Designing an antibody Fv against the signal recognition particle 19 kDa protein

The surface this binder covers is made mostly of helices, along with a short loop, and it mixes charged side chains with nonpolar ones. It belongs to the signal recognition particle 19 kDa protein of Methanobacteriaceae. Nothing here is measured in a lab: the structures and the effect of every substitution are computed predictions.

Target sequence: MNLIIWPTYLDSRKSRSEGRRVPLEYAVESPTASEILRAARKLQLEASMESDRAYPPSWWESSGRVVVEYNGKKSELLPKIARLVRSSRKR

Starting Fv: VH: QVQLKESGPGLVAPSQSLSITCTVSGFSLTSLATHWVRQPPGKGLEWLGVIWALGSTDYNSALMSRLSINRDNSKSQVFLKLNSLQTDDTAIYYCARPKGPGFQDLAYWGQGTLVTVSA VL: DIQMTQSPASLSASVGETVTITCRASENIGIFAAWYQHKQGKSPQLLVYNANKLAEGVPSRFSGSGSGTQFSLKINSLQPEDFGSYYCQHHFDETATFGGGTKLEIK

The predicted pose of the binder on its target:
């Protein structure tokens, strides 16, 4: 099953009404599609980046998005991706 | 079919280095992560570290100063090195692999190899 | 590192009884917990993944439950072959820490 992950889903600068889908404790400031792709690939998930896509509620921001093949719920995967993005920044 | 097998030195002196080889078959090291786990006598399982499919590594923070994991993809081998050995590094050492892509639960295990650290 | 606190450390029960082993994560790990059986002289065996999914070949008398920080492994109708040690493990981040283990002894 292909899931679409927008950077907005993980963004600590966004409210839930603005599109954040993880609790603030997992969220990351200004996450990028590239960081999300690397996290998904670290988990050995089939993933690709679509660089020219804009999240519809914020169409003026061309953030890109990541398409991930995952046989589970997006709500279960997103906190894990967010945690790995946060960890990658501590290097 | 998926197989993993550890090969180690058996007996090693303190302060020396331990090297263990995990030889795998039935999958590519560039497709799936390989983990290392040990069990000291009379104690529980201790996760040591992982080499990810793309080649990066992560380690148990308690051991990371002494531990390294490397691989040779063409030989289907993963290497564990532990420096500055102490007697409490005596353990059965295992390599293990996740169930499949996108999983990190360890479904396939080697038979384990006992390493004794003794003067 | 994320800690997994497992209880009890040891457990004694009779064949036919139902036992429950618990594990607490030091932070919310979602569903990303696994359970293993480890018998002396053998390699560890995956029993449960993603909190409640039974691994292939594992008898249905085993079941897992929980999410967030609290997880349980239940063994219904305990059999003689179930004696051994049991471990929880998380794989929420880049590490995969085990719990301290539970030694199950059959009376």
């Amino acid at each position: 099953m292909n899931l679409i992950i927008w950077p907005t889903y993980l963004d600590s600068r966004k409210s839930r009404s603005e599109g954040r889908r993880v609790p603030l404790e997992y969220a990351v400031e200004s996450p990028t599609a590239s960081e999300i792709l690397r996290a998904a690939r670290k988990l050995q998930l089939e993933a690709s980046m679509e660089s020219d896509r804009a999240y519809p509620p914020s169409w003026w921001e061309s953030s890109g998005r990541v398409v991930v093949e995952y046989n589970g719920k997006k709500s279960e995967l997103l906190p894990k991706i967010a945690r790995l993005v946060r960890s990658s920044r501590k290097r | 079919q998926v197989q993993l097998k550890e090969s180690g030195p058996g007996l090693v002196a303190p302060s020396q280095s331990l090297s263990i080889t995990c030889t795998v078959s039935g999958f590519s090291l560039t497709s799936l992560a390989t983990h290392w786990v040990r069990q000291p006598p009379g104690k529980g399982l201790e996760w040591l570290g992982v080499i990810w499919a793309l080649g990066s590594t992560d380690y148990n923070s308690a051991l990371m100063s002494r531990l390294s994991i490397n691989r040779d993809n063409s030989k289907s081998q993963v290497f564990l090195k532990l420096n500055s050995l102490q007697t409490d590094d005596t353990a059965i050492y295992y390599c293990a692999r996740p169930k499949g892509p996108g999983f990190q639960d360890l479904a396939y295990w080697g038979q384990g190899t006992l390493v004794t650290v003794s003067a | 590192d994320i800690q997994m606190t497992q209880s009890p450390a040891s457990l004694s029960a009779s064949v036919g009884e139902t036992v429950t082993i618990t594990c607490r994560a030091s932070e919310n790990i979602g569903i990303f917990a696994a359970w293993y059986q480890h018998k002396q002289g053998k390699s560890p065996q995956l029993l449960v993944y993603n909190a409640n999914k039974l691994a292939e070949g594992v008898p249905s008398r085993f079941s897992g439950s929980g999410s967030g920080t609290q997880f349980s492994l239940k063994i219904n109708s305990l059999q003689p072959e179930d004696f051994g040690s049991y471990y929880c493990q998380h794989h929420f981040d880049e590490t995969a820490t085990f719990g301290g283990g539970t030694k199950l002894e059959i009376k």

Numbering runs sequentially along each chain. Binder residues are labelled heavy-chain or light-chain, and unlabelled residues belong to the target. At the start, the heavy chain meets K42, L43 and Q44, while the light chain lies against Y26 and the helix running from E76 to S87. Each mutant is built on the best design so far, the incumbent, and compared with it.

We begin with light-chain F32→W, in CDR-L1. According to the structural model, it increases binding to the target. Phenylalanine rests against E76 and K80. Tryptophan keeps both contacts and adds a hydrogen bond to the E76 backbone, which its ring NH can donate and phenylalanine cannot. That bond is a plausible source of the gain, although contacts shift elsewhere too, including a new salt bridge from heavy-chain D58 to R91. This mutant becomes the incumbent.

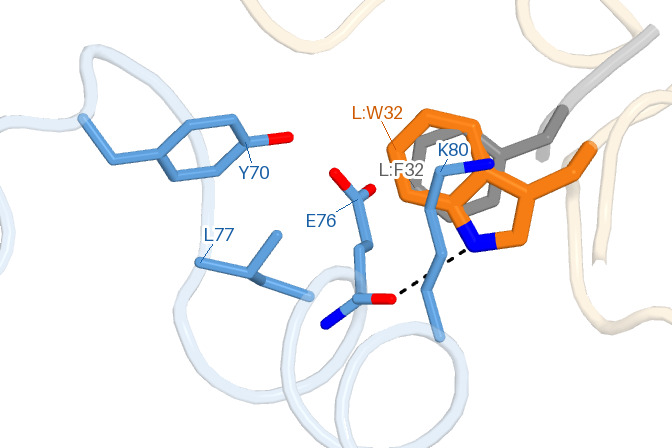
Light-chain F32→W beside target Y70, E76, L77 and K80, with the old side chain gray, the new one orange and target residues blue. Only one of the repeated predictions is pictured each time, with dashes for its possible hydrogen bonds; the text counts only contacts that most of the models share.

Once heavy-chain S56→D / light-chain G30→L / light-chain A96→Y are introduced, the Fv is predicted to become a tighter binder. In CDR-H2, a serine that only grazes K42 gives way to an aspartate that forms a salt bridge with it. The CDR-L1 leucine reaches P79, supplying nonpolar contact that glycine cannot. Light-chain position 96 has no lasting contact with the target before or after. We cannot divide the credit, and all three are carried forward.

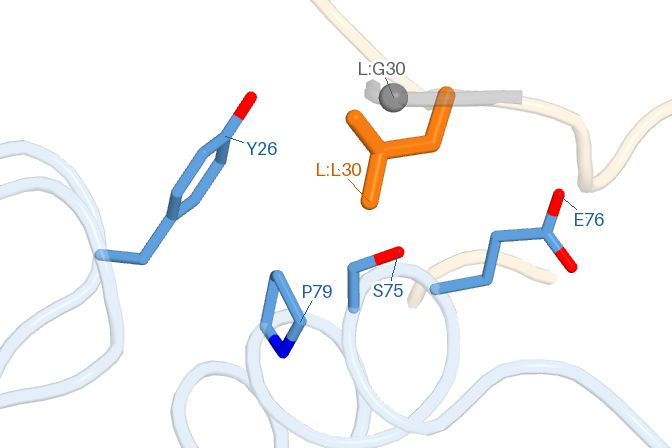
Light-chain G30→L with target Y26, S75, E76 and P79.

Now set heavy-chain A33→P / heavy-chain D56→N / light-chain I31→R against the incumbent: the mutant is expected to bind more weakly. Proline in CDR-H1 touches Q44, but it has no backbone NH, and alanine's backbone hydrogen bond to Q44 disappears. Neutral asparagine gives up the salt bridge to K42. Arginine gains one with E76, yet that does not rescue the combination, which is dropped.

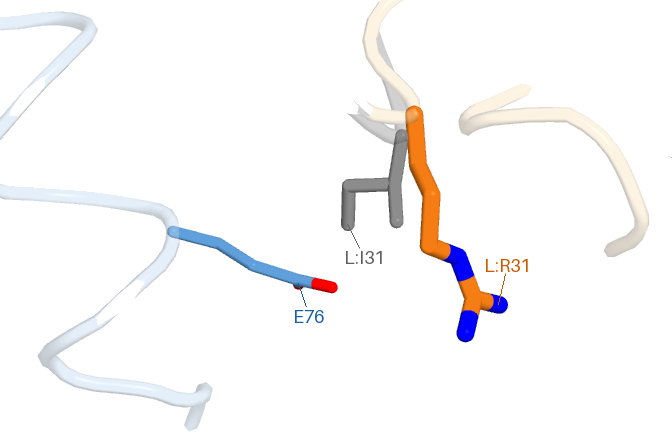
Light-chain I31→R with target E76.

In the model, heavy-chain D56→F / heavy-chain F103→L decreases binding. The new phenylalanine leans on R38 in place of aspartate's charge pair with K42. In CDR-H3, leucine loses the backbone hydrogen bond that heavy-chain F103 makes to Q44, and the neighbouring heavy-chain G102 switches its bond from Q44 to L43. A side chain may thus matter by positioning a backbone, though either substitution could cause the loss. The incumbent stays.

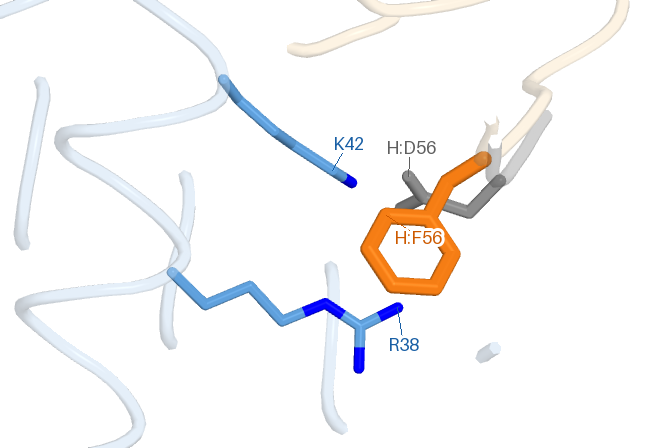
Heavy-chain D56→F with target R38 and K42.

With light-chain E27→F in place, the Fv is predicted to be neither a tighter nor a weaker binder. This CDR-L1 position trades a salt bridge with R83 for aromatic contact with Y26. The two may be of similar value, or both may count for little. A tie leaves the incumbent in place.

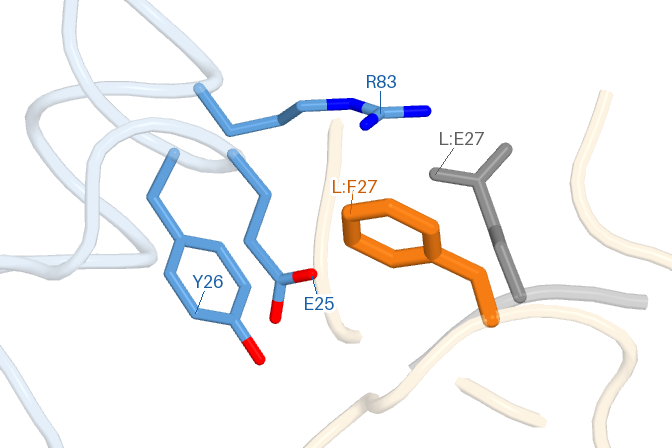
Light-chain E27→F with target E25, Y26 and R83.

Compare light-chain E94→L with the incumbent, and the two are predicted to bind about equally. In CDR-L3, glutamate hydrogen bonds to S87, whereas leucine nestles against L84 and S87. Nonpolar contact seems to make up for the lost polar one and no more, so the substitution is not adopted here.

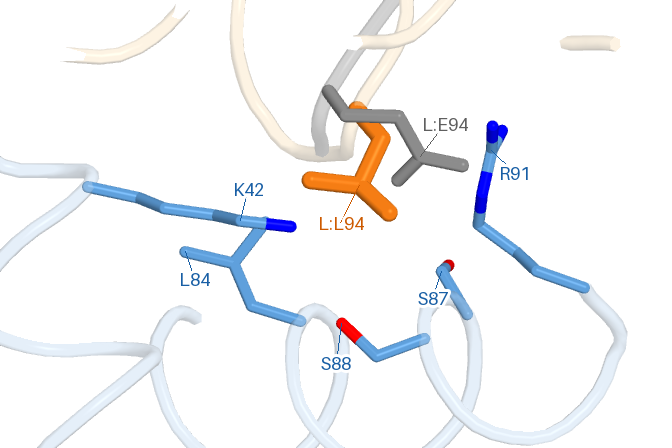
Light-chain E94→L with target K42, L84, S87, S88 and R91.

The structural model finds that heavy-chain A33→M / heavy-chain D56→S leaves binding essentially unaffected. Methionine preserves the backbone hydrogen bond to Q44 and adds side-chain contact with it, while serine forfeits the K42 salt bridge. Either a gain offsets a loss or neither matters much. We keep the incumbent.

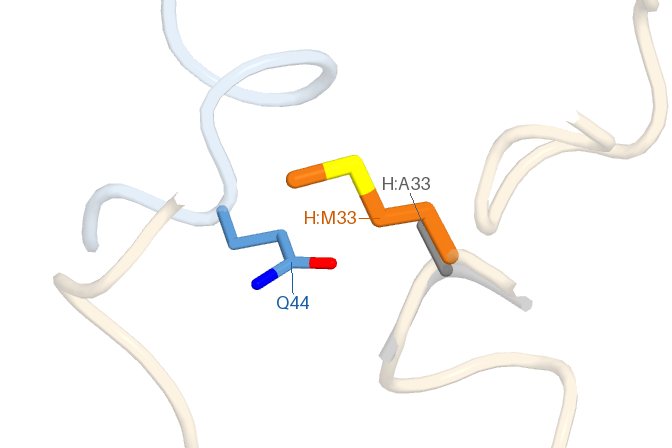
Heavy-chain A33→M with target Q44.

After light-chain I31→L, predicted binding is neither tighter nor weaker. Both isomers lie against E76, so the exact branching of this side chain appears unimportant. The isoleucine stays.

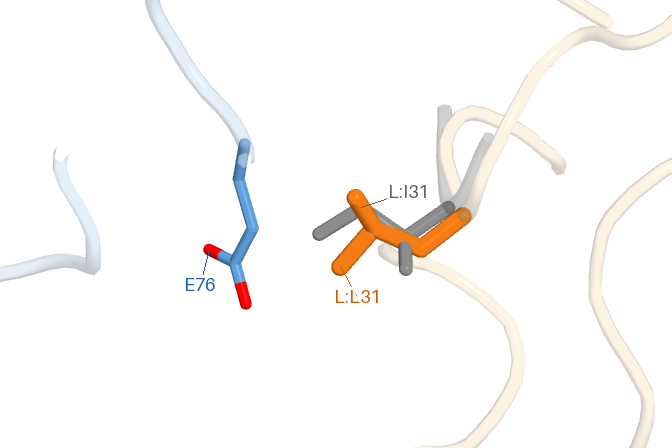
Light-chain I31→L with target E76.

Next, heavy-chain W52→D / heavy-chain Q104→M versus the incumbent: the mutant binds more weakly in the prediction. Aspartate replaces the broad CDR-H2 ring lying on K42 and forms a salt bridge to that lysine. However, heavy-chain D56 loses its own bridge to K42, so the charge pair has merely moved. Methionine still touches L43 but cannot reproduce glutamine's hydrogen bond to its backbone. The missing ring or the missing bond could explain the result, and neither substitution is kept.

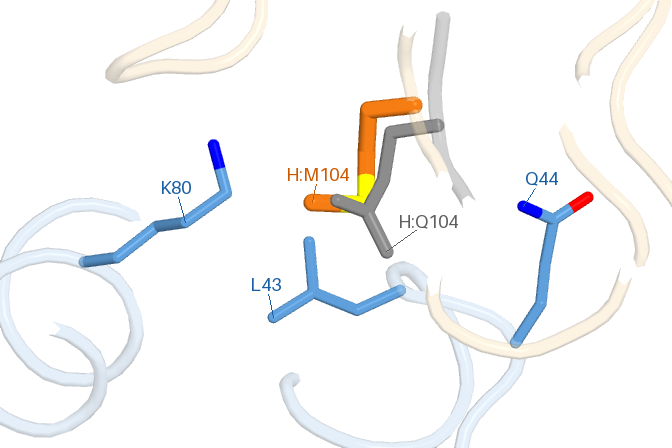
Heavy-chain Q104→M with target L43, Q44 and K80.

According to the model, light-chain F92→E decreases binding sharply. This CDR-L3 phenylalanine sits among Y26, P79, K80 and R83. Glutamate retains only R83, with which it forms a salt bridge, and hydrogen bonds from light-chain W32 and heavy-chain Q104 are lost as well. Two basic neighbours make an acid look attractive, but lysine and arginine also have long hydrocarbon stems. We infer that the site favors a ring that covers those stems and reaches Y26 and P79. The phenylalanine remains.

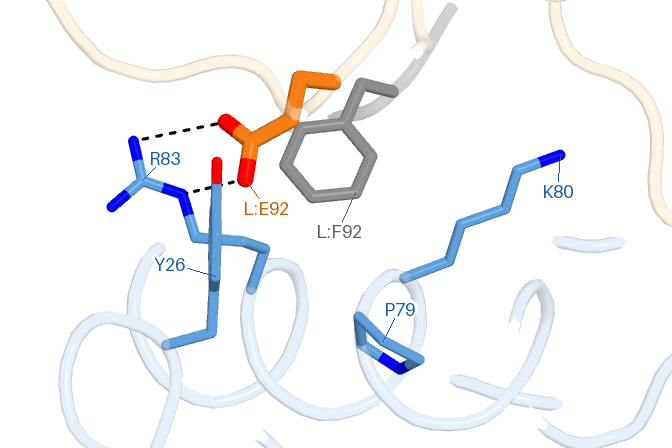
Light-chain F92→E with target Y26, P79, K80 and R83.

Once heavy-chain P101→M / light-chain E94→L are introduced, the Fv becomes a tighter binder by prediction. Proline in CDR-H3 hardly reaches Q44, but the long, flexible methionine lies along Q44, L45 and E46. Leucine again contacts L84 and S87, and light-chain D93 picks up a hydrogen bond to S87. Since the leucine alone ties with this same incumbent, the methionine probably supplies the gain, by itself or in concert with the leucine. Both enter the new incumbent.

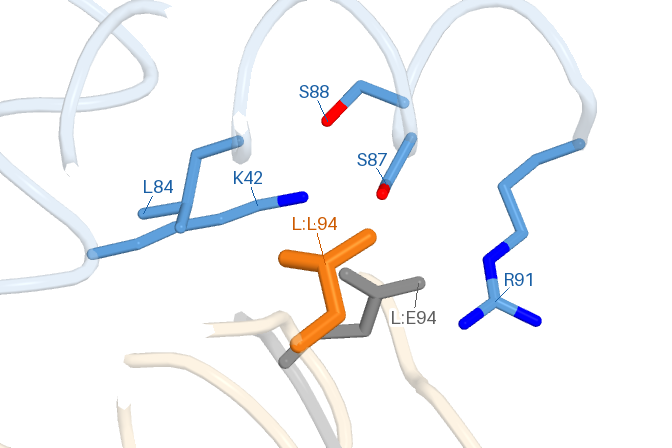
Light-chain E94→L with target K42, L84, S87, S88 and R91.

Against that design, the heavy-chain P98→G / light-chain F92→Y mutant is expected to bind more weakly. Tyrosine holds K80 and R83 but loses Y26 and P79, perhaps because its hydroxyl fits poorly there. Glycine, like the proline it replaces, scarcely touches Q44, yet heavy-chain M101 loses its contacts with Q44, L45 and E46. Removing a rigid proline may loosen CDR-H3. Both explanations remain open, and the mutant is set aside.

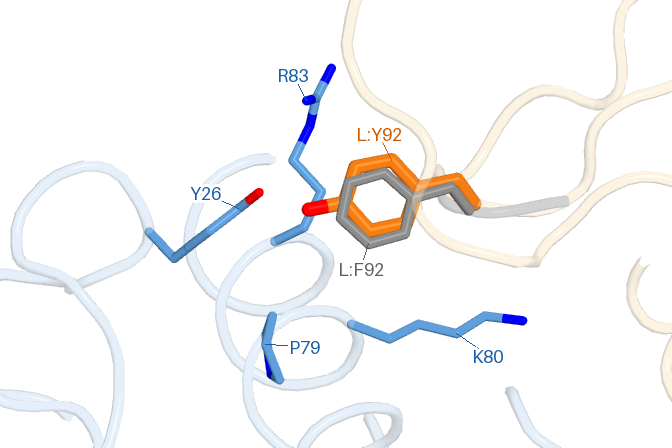
Light-chain F92→Y with target Y26, P79, K80 and R83.

As modelled, light-chain T95→I leaves binding about the same. Isoleucine in CDR-L3 makes contact with R91, which threonine only brushes, and heavy-chain Q104 gains a hydrogen bond to K80. The added contacts bring no evident benefit, and the incumbent stands.

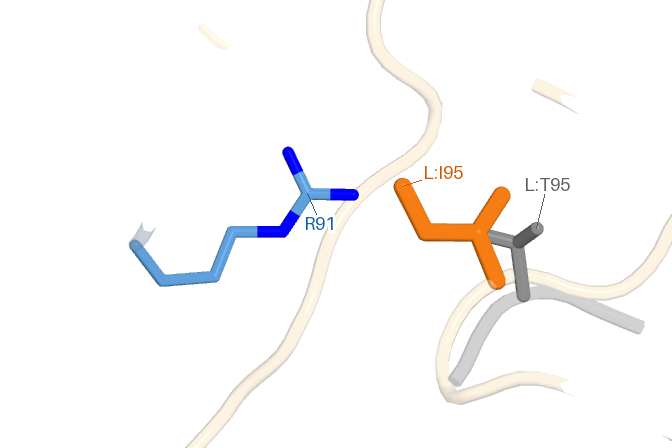
Light-chain T95→I with target R91.

With heavy-chain D56→H / light-chain W32→Y, the Fv is predicted to become a much weaker binder. The aspartate, which in this incumbent pairs with both R38 and K42, is replaced by a histidine with no stable target contact. Heavy-chain D58 also loses its salt bridge to R91. Tyrosine keeps tryptophan's contacts with E76 and K80, including the hydrogen bond to the E76 backbone. The visible losses are thus on the heavy chain, but the smaller ring may also contribute. The pair is discarded.

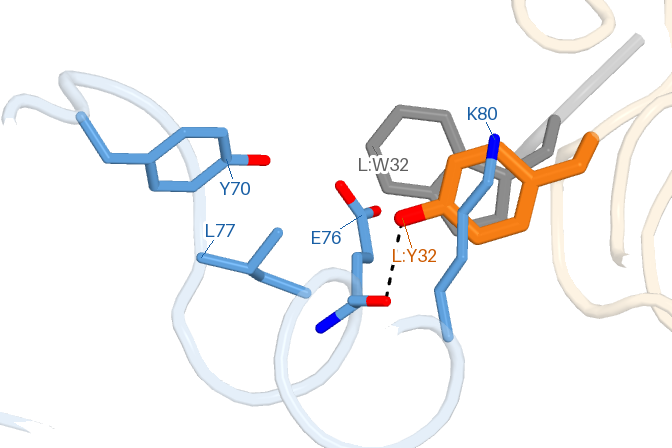
Light-chain W32→Y with target Y70, E76, L77 and K80.

Now take heavy-chain D58→N versus the incumbent: predicted binding is about the same. The amide gives up this CDR-H2 position's salt bridges to K42 and R91 at no clear cost. Charge pairs near solvent often earn little, because water solvates the separated charges well, and that may apply here. The aspartate is retained.

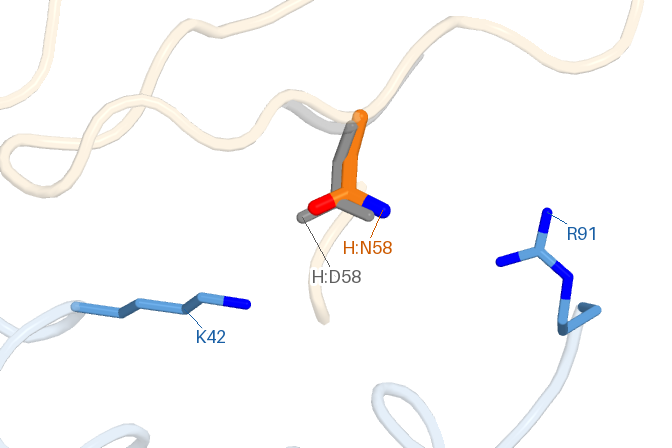
Heavy-chain D58→N with target K42 and R91.

According to the structural model, heavy-chain L54→D / heavy-chain D56→G / heavy-chain D58→E leaves binding roughly unaffected. Leucine's glancing contact with R38 vanishes, glycine loses the bridges to R38 and K42, and glutamate keeps R91 but not K42. The contacts do not explain this tolerance. It does warn us against blaming the large drop in the histidine and tyrosine mutant simply on the missing heavy-chain D56 salt bridges. The incumbent is unchanged.

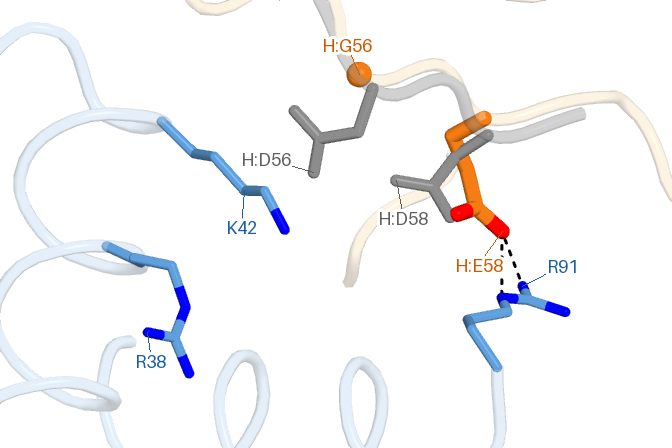
Heavy-chain D58→E and D56→G with target R38, K42 and R91.

Once heavy-chain S31→G / light-chain I31→N / light-chain F92→Y are introduced, the Fv is expected to be a weaker binder. The heavy-chain position has no persistent target contact in either form. Asparagine largely withdraws from E76, and light-chain W32 loses its hydrogen bond to that residue. Tyrosine again misses Y26 and P79. The repetition casts suspicion on the tyrosine, although it is never tested alone. None of the three is kept.

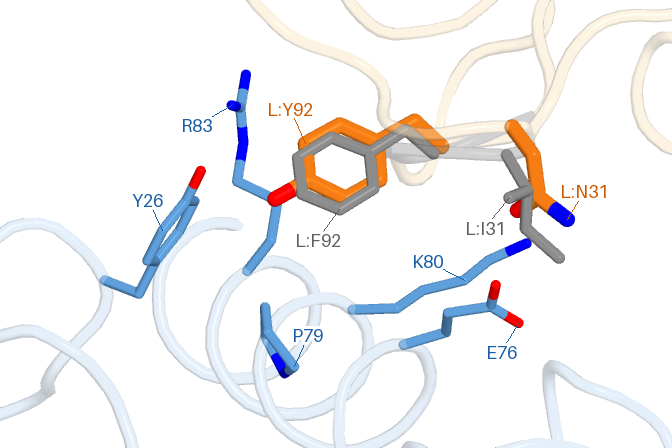
Light-chain F92→Y and I31→N with target Y26, E76, P79, K80 and R83.

The best design overall therefore carries heavy-chain S56→D / P101→M and light-chain G30→L / F32→W / E94→L / A96→Y. It is predicted to bind far better than the starting Fv, and its interface is modelled with confidence.

Final Fv: VH: QVQLKESGPGLVAPSQSLSITCTVSGFSLTSLATHWVRQPPGKGLEWLGVIWALGDTDYNSALMSRLSINRDNSKSQVFLKLNSLQTDDTAIYYCARPKGMGFQDLAYWGQGTLVTVSA VL: DIQMTQSPASLSASVGETVTITCRASENILIWAAWYQHKQGKSPQLLVYNANKLAEGVPSRFSGSGSGTQFSLKINSLQPEDFGSYYCQHHFDLTYTFGGGTKLEIK

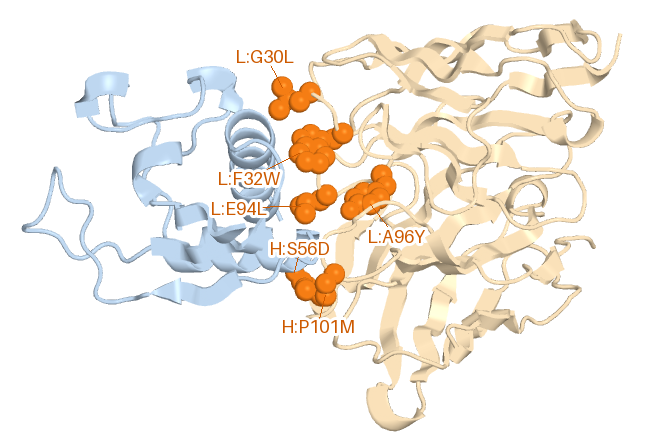
The final complex, with the target pale blue, the binder pale orange and the side chains that differ from the start as orange spheres.

What does this target want from a binder? The predictions favor aromatic cover of the helix bearing E76 and K80. They favor phenylalanine at light-chain 92, spanning Y26, P79, K80 and R83, and tryptophan at light-chain 32, combining a broad ring with a hydrogen bond to the E76 backbone. Aliphatic residues at light-chain 30 and 31 suit the neighbouring surface. Along Q44 to E46, they favor a long nonpolar side chain such as methionine at heavy-chain 101, in a CDR-H3 that keeps its hydrogen bonds to L43 and Q44.

Acidic CDR-H2 residues complement R38, K42 and R91, but individual salt bridges often prove dispensable in the models, and light-chain 27 and 94 accept either acidic or nonpolar side chains. The clearest thing to avoid is trading the ring at light-chain 92 for an acid. With less certainty, since the evidence comes from combined substitutions, the predictions also discourage tyrosine at that position, replacing heavy-chain W52, and disturbing heavy-chain P98, F103 or Q104.